# Antibody substitutions against soluble cytochrome O

The target is soluble cytochrome O from Alphaproteobacteria.

Target sequence: MTPEQIRLVQASFDRLRPQGASIVSGFYCRFFELSPTLRPLFRTPLPAQELRLLEALSAVISMLSNLQMLLPELEALAKRHVTYGVSAAHYHAAGDALLWTLERHLGEAFTPAVRSSWIAAYATLSDIMIASAEYRAA

Starting antibody Fv, numbered sequentially along each chain: VH: QVQLVQSGAEVKKPGASVKVSCKASGYDFIDDVIHWVRQAPGQGLEWMGYIDPFLQEAKYNEKFKGKATMTSDTSASTAYMELSSLRSDDTAVYYCARNDWYFFQPARYWGQGTTVTVSS VL: DIVMTQSPSTLSASVGDRVTITCKASQSVYPRFAWYQQKPGKAPKLLISDASRLQSGVPSRFSGSGSGTEFTLTISSLQPDDFATYFCQQYFASSTTFGQGTKLEIK

Computed backbone of the complex, before any changes:
Amino acid sequence: MTPEQIRLVQASFDRLRPQGASIVSGFYCRFFELSPTLRPLFRTPLPAQELRLLEALSAVISMLSNLQMLLPELEALAKRHVTYGVSAAHYHAAGDALLWTLERHLGEAFTPAVRSSWIAAYATLSDIMIASAEYRAA
Amino acid sequence: QVQLVQSGAEVKKPGASVKVSCKASGYDFIDDVIHWVRQAPGQGLEWMGYIDPFLQEAKYNEKFKGKATMTSDTSASTAYMELSSLRSDDTAVYYCARNDWYFFQPARYWGQGTTVTVSS
Amino acid sequence: DIVMTQSPSTLSASVGDRVTITCKASQSVYPRFAWYQQKPGKAPKLLISDASRLQSGVPSRFSGSGSGTEFTLTISSLQPDDFATYFCQQYFASSTTFGQGTKLEIK
């Protein structure tokens, strides 16, 4: 990611912080629409899971310039997701749900530059998670 | 409500070992890691490492590798921290903390502390 | 490791005073920075996370600020319950570290 892409993601996320609960709620609603088989994989009650997602997003976004500092925790999280039954396809659906949610909450502030910056951020994160999970082609 | 209840105080001789327990309640034990933090008398706090009860993997501060062993028993919702080859400078209060550190957040929930005294 | 240095080591103050405690990190850690309160014989209590985010149930007289390597904890009007030791923490690195503590005593 470029420094400008990081700046745009961090600035737009700061704009969204007052709406954090609405964002994570909308994210999961959309995510379950895109991946109906995902719902049974969640053992934690949804409100608790939404809080955990918001905390994780906040941590990752704040550390975009220093993602290497988060690698041990991201690798542990990725391994945990494999055991829950999360697949590489689920990461792709989550990305679509995230971009959909951001567009709804940012409106006109979700410019092509902001959108492409979030795509780059999510791709960086999901690549780390998928690589750490050691998924293999059948 | 989240609670962490630790085992009682220990008095040990140099060269012995001690195992401190931390029983968790009020949440699903495998959902978060358990950190261990020590505080020598009159001193600050020092992070020792954590145990991930889901993965059954520990991460240690380099300073405590070979000294501390962190494990958990998921069926008992209990984390353990064992110190080996005790020395007088291992005298401290040892805390467990459940935290959002797995998601890179500071510890909100703490055990009451376990005093370990090592004297000759 | 990232060294966290607090000042002052001890602070004497009266009820109603405005007090500030400073913590310096050996490298930039913003915003991954927290403040704790600890009373004798008790576990630490988290007051502030992410440099300035006040924890639920913590009185609004507590505030945190700072960026980069320098952070402050401010108590706007000191109350009797606030006499304690205060610790800073960085969690920018996975090997988290704490400051040595600042003891806030009644004058």

All structures and binding effects described here come from computer prediction, not laboratory measurement.

1. Problem: Heavy Phe54 rests against target Arg80 and Thr83. Is the heavy Phe54Tyr candidate a stronger binder? Solution: No, it is predicted to bind about as well. Tyrosine keeps both contacts, hydrogen-bonds to target Thr83 and reaches target Tyr84, while heavy Leu55 meets target Arg80. The cost of partly burying a hydroxyl may offset these gains. The starting design remains the running best.

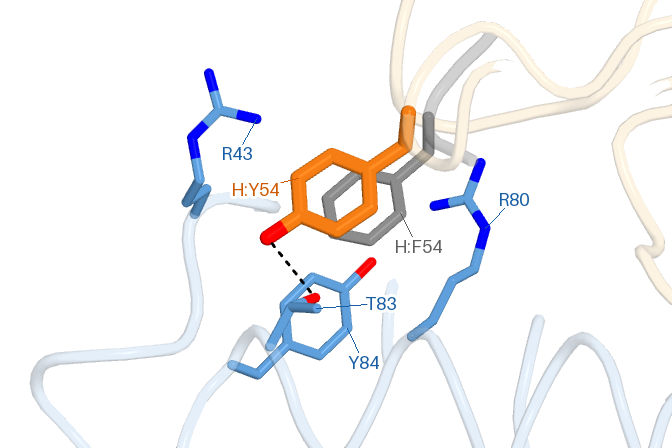
Heavy Phe54Tyr, with the old side chain gray, the new one orange, and target Arg43, Arg80, Thr83 and Tyr84 blue. Only one of the repeated predictions is pictured each time, with dashes for its possible hydrogen bonds; the text follows the consensus of the predictions, so the two can differ.

2. Problem: Light Arg32, in CDR-L1, lies against target Met63. What does light Arg32Met do to the strength of the complex? Solution: It is predicted to weaken it greatly, and is dropped. The candidate cannot be placed reliably on the target, so its contacts offer no explanation.

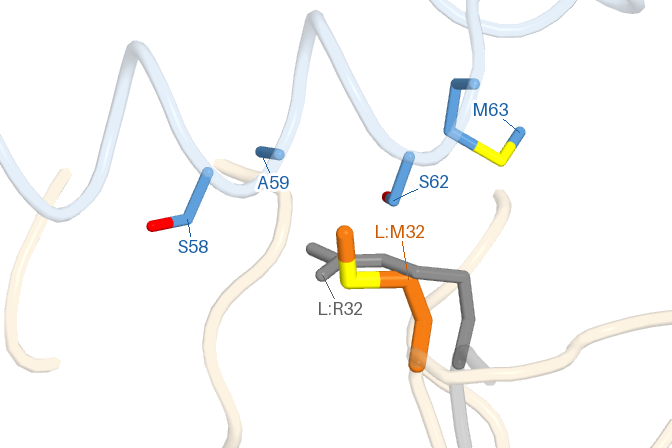
Light Arg32Met, overlaid on the earlier design's pose, with target Ser58, Ala59, Ser62 and Met63.

3. Problem: Light Phe92, in CDR-L3, covers target Met63, Asn66 and Met69. How does light Phe92Ile compare with the running best? Solution: It is expected to underperform, and is set aside. Isoleucine touches only target Met63, which loses its contact with light Arg32. Light Ser94 gains hydrogen bonds to target Glu73, but these apparently cannot replace the broad surface of the ring.

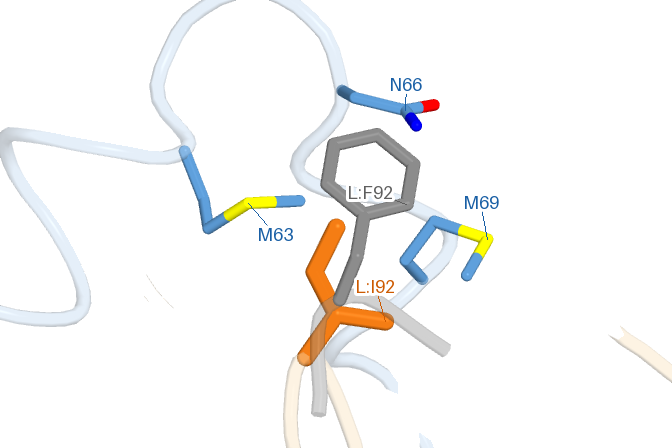
Light Phe92Ile beside target Met63, Asn66 and Met69.

4. Problem: Light Phe92Asn puts a small amide in place of the same ring over target Met63, Asn66 and Met69. Is this binder weaker or stronger? Solution: Weaker, by prediction, so phenylalanine stays. Asparagine reaches only target Met63. Heavy Trp101 gains a hydrogen bond to the backbone of target Arg52, but heavy Glu57 loses its salt bridge to target Lys79 and light Arg32 leaves target Met63. A short polar group probably suits this methionine-rich patch poorly.

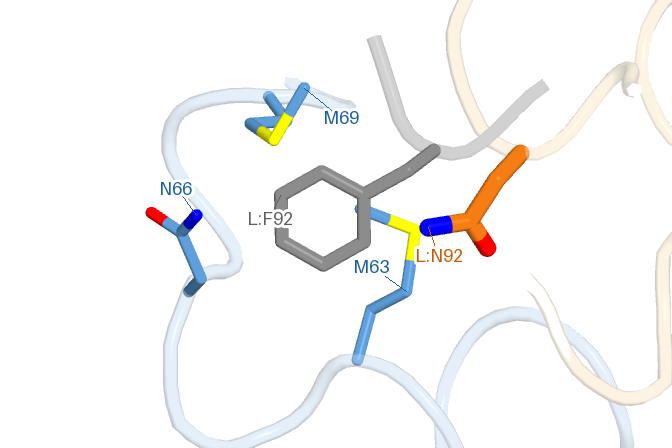
Light Phe92Asn beside target Met63, Asn66 and Met69.

5. Problem: Heavy Asp52, in CDR-H2, only grazes target Arg80. Does heavy Asp52Glu make the association less stable? Solution: Yes, the modelled association is less stable, and aspartate stays. Glutamate forms a salt bridge with target Arg80, but heavy Phe104 loses contact with target Ala59. Accommodating the longer side chain may disturb packing elsewhere by more than the charge pair repays.

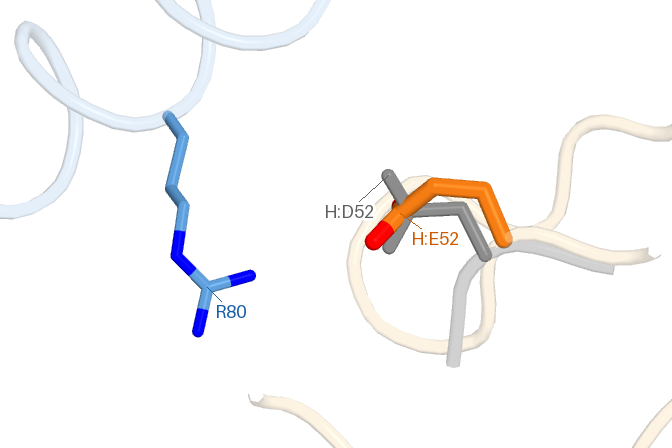
Heavy Asp52Glu with target Arg80.

6. Problem: Light Ser94, in CDR-L3, makes only glancing contact with target Met69 and Glu73. Is the light Ser94Phe candidate a stronger binder? Solution: No, its computed binding is about the same. The ring settles against target Pro72, a contact perhaps too peripheral to matter much. The running best is unchanged.

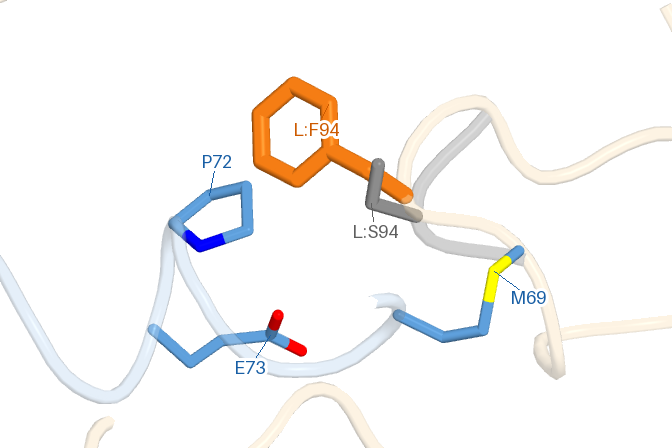
Light Ser94Phe near target Met69, Pro72 and Glu73.

7. Problem: Heavy Phe103, in CDR-H3, just brushes target Leu77. What does heavy Phe103Tyr do to the strength of the complex? Solution: Nothing notable is predicted. Tyrosine leans on target Glu73, but exchanging one large ring for another seems to leave the fit no better. The substitution is not kept.

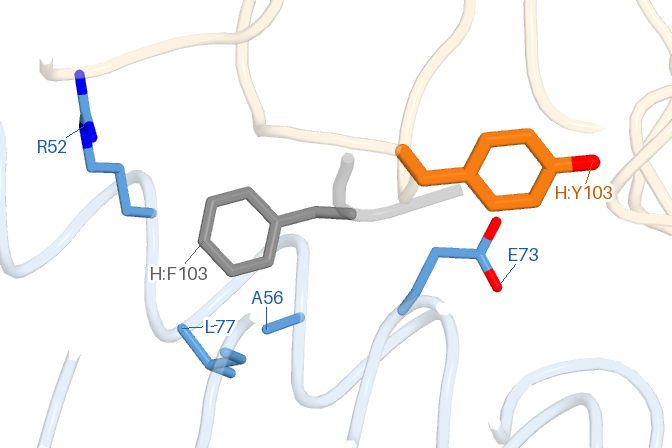
Heavy Phe103Tyr among target Arg52, Ala56, Glu73 and Leu77.

8. Problem: Heavy Phe54Leu replaces the CDR-H2 ring that meets target Arg80 and Thr83. How does this candidate compare with the running best? Solution: It is predicted to outperform it, and becomes the new running best. Leucine sits against target Arg80 and Tyr84, and heavy Leu55 also reaches target Arg80. Tyrosine produced those contacts too without benefit, so the advantage may lie in how a smaller, nonaromatic side chain fits here.

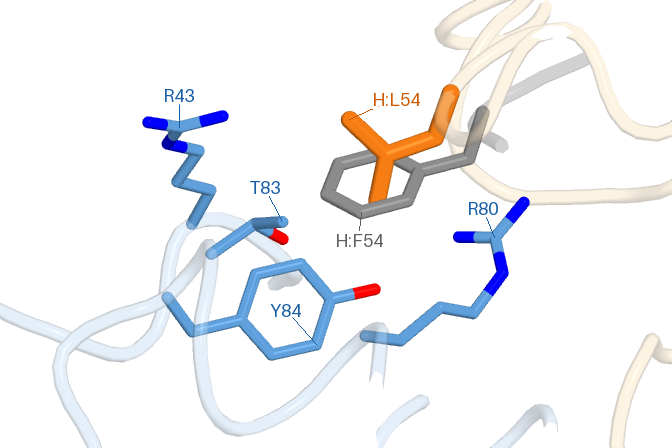
Heavy Phe54Leu with target Arg43, Arg80, Thr83 and Tyr84.

9. Problem: With heavy Leu54 in place, light Arg32 still touches target Met63. Is this binder weaker or stronger with light Arg32Met? Solution: Weaker in the prediction, so arginine stays. Methionine moves to target Ala59. Despite some new contacts elsewhere, light Pro31 leaves target Ser62, heavy Asp31 loses a hydrogen bond to target Thr44, and heavy Asp32 loses a salt bridge to target Arg52. Both results at this position suggest that arginine helps seat the whole antibody.

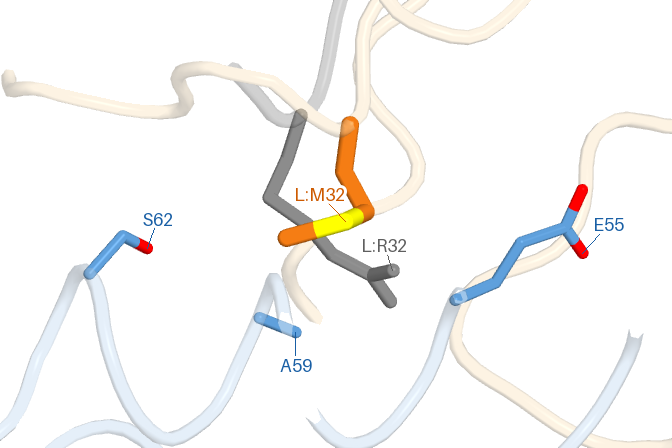
Light Arg32Met, with the old binder overlaid on the new pose, near target Glu55, Ala59 and Ser62.

10. Problem: In the running best, heavy Asp52 now forms a salt bridge with target Arg80. Does heavy Asp52Tyr make the association less stable? Solution: Yes, predicted stability falls sharply, and the candidate is discarded. Tyrosine trades the bridge for contact with target Ala76. Heavy Asp31 pairs with target Arg80 instead, giving up target Thr44, while heavy Ile30 loses its backbone hydrogen bond to that arginine and heavy Leu54 leaves target Tyr84. Together with the glutamate result, this suggests the site needs a short acid.

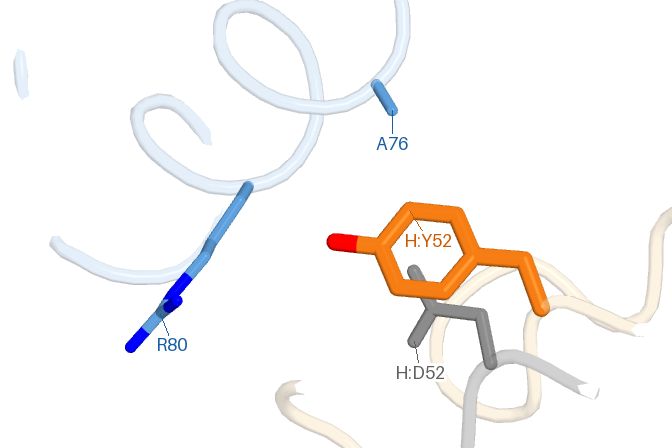
Heavy Asp52Tyr beside target Ala76 and Arg80.

11. Problem: Heavy Phe103 now contacts target Ala56, Val60, Glu73 and Leu74. Is the heavy Phe103Leu candidate a stronger binder? Solution: Yes, it is predicted to be stronger, and is carried forward as the running best. Leucine keeps only target Glu73, but heavy Phe104 takes up target Leu74 and heavy Tyr102 hydrogen-bonds to target Arg80. Removing bulk, which tyrosine does not do, may let the neighbouring rings settle better against the target's helices.

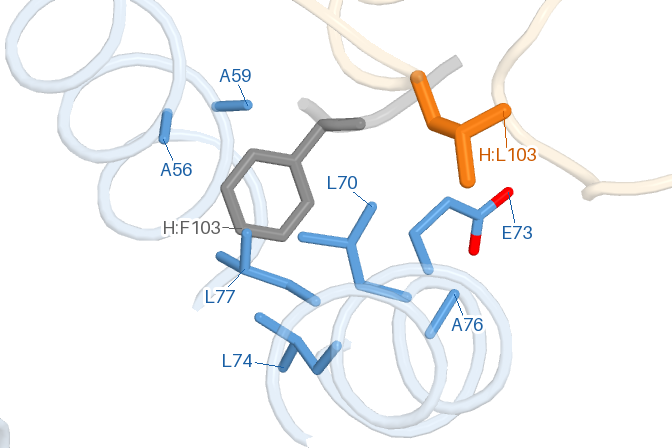
Heavy Phe103Leu among target Ala56, Ala59, Leu70, Glu73, Leu74, Ala76 and Leu77.

12. Problem: Heavy Ile30, in CDR-H1, rests on target Arg43 and makes a backbone hydrogen bond to target Arg80. What does heavy Ile30Thr do to the strength of the complex? Solution: It weakens the modelled complex and is not kept. Threonine preserves the backbone bond but loses target Arg43. Some packing is gained elsewhere, yet heavy Trp101 leaves target Leu51 and the bridge from heavy Asp32 to target Arg52 breaks. Isoleucine's larger nonpolar surface probably helps anchor this loop.

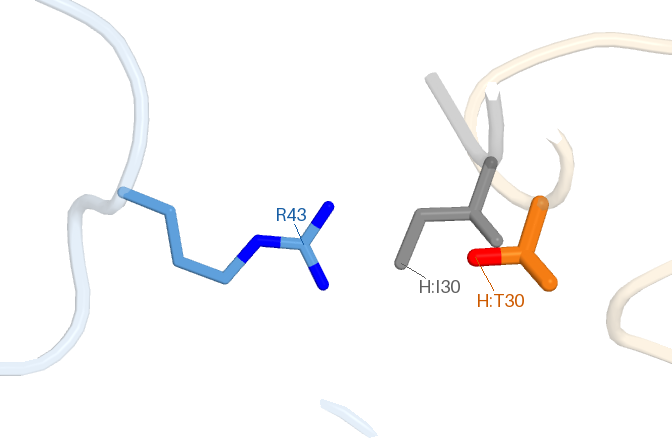
Heavy Ile30Thr with target Arg43.

13. Problem: Heavy Glu57, in CDR-H2, forms a salt bridge with target Lys79. How does heavy Glu57Ile compare with the running best? Solution: It is expected to fall short, so glutamate stays. Isoleucine finds no lasting contact with the target, and the missing charge pair is the likely cost.

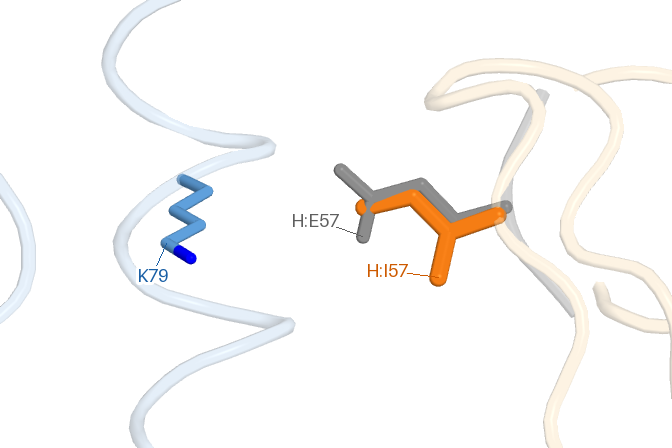
Heavy Glu57Ile with target Lys79.

14. Problem: Light Phe92 still spans target Met63, Asn66 and Met69. Is the binder with light Phe92Leu weaker or stronger? Solution: Much weaker, by prediction, and the running best stands. Leucine reaches both methionines but misses target Asn66, and light Ser94 loses its hydrogen bond to target Glu73. As with isoleucine and asparagine, the ring's breadth seems to be missed, though these modest contact changes do not explain so large a drop.

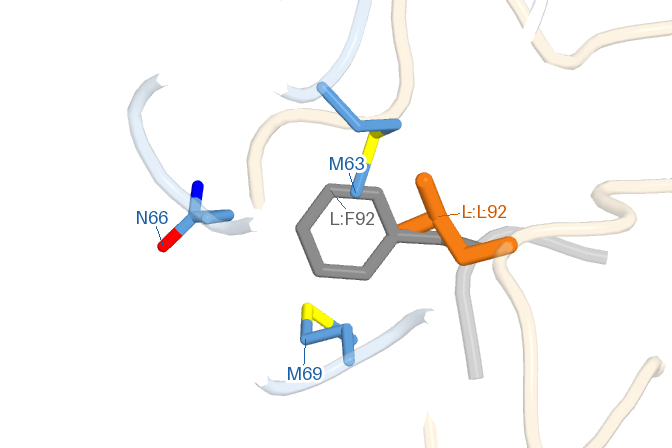
Light Phe92Leu beside target Met63, Asn66 and Met69.

The overall best design is heavy Phe54Leu + heavy Phe103Leu. It is predicted to bind far better than the starting design, and its interface is modelled with confidence.

Final sequence: VH: QVQLVQSGAEVKKPGASVKVSCKASGYDFIDDVIHWVRQAPGQGLEWMGYIDPLLQEAKYNEKFKGKATMTSDTSASTAYMELSSLRSDDTAVYYCARNDWYLFQPARYWGQGTTVTVSS VL: DIVMTQSPSTLSASVGDRVTITCKASQSVYPRFAWYQQKPGKAPKLLISDASRLQSGVPSRFSGSGSGTEFTLTISSLQPDDFATYFCQQYFASSTTFGQGTKLEIK

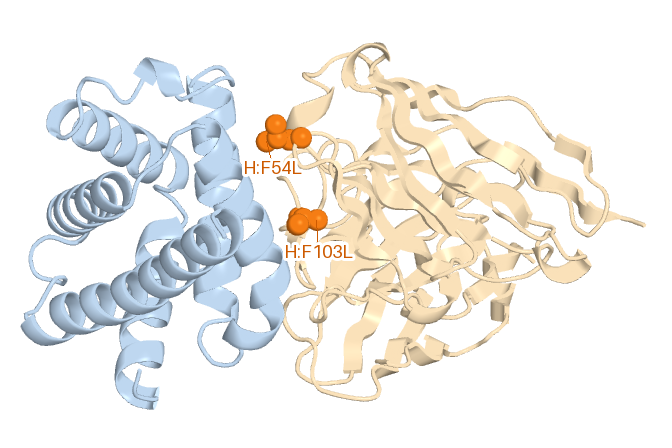
The final complex, with the target pale blue, the binder pale orange, and the heavy Phe54Leu + heavy Phe103Leu side chains as orange spheres.

What does this target want from a binder? The predictions favor acids facing its basic residues: heavy Asp28, Asp32, Asp52 and Glu57 pair with target Arg43, Arg52, Arg80 and Lys79, respectively. They also favor leucine over an aromatic ring at heavy 54 and 103. The rings of heavy Trp101, Tyr102 and Phe104 supply broad packing across the target's helices, although no candidate tests them, or heavy Asp28 and Asp32, directly.

Elsewhere, the predictions favor nonpolar heavy Ile30 against target Arg43, and both the long, charged light Arg32 and the aromatic light Phe92 against target Met63. They argue against enlarging heavy Asp52, making heavy Glu57 or light Arg32 nonpolar, making heavy Ile30 smaller and polar, or shrinking light Phe92, even when new contacts appear in return.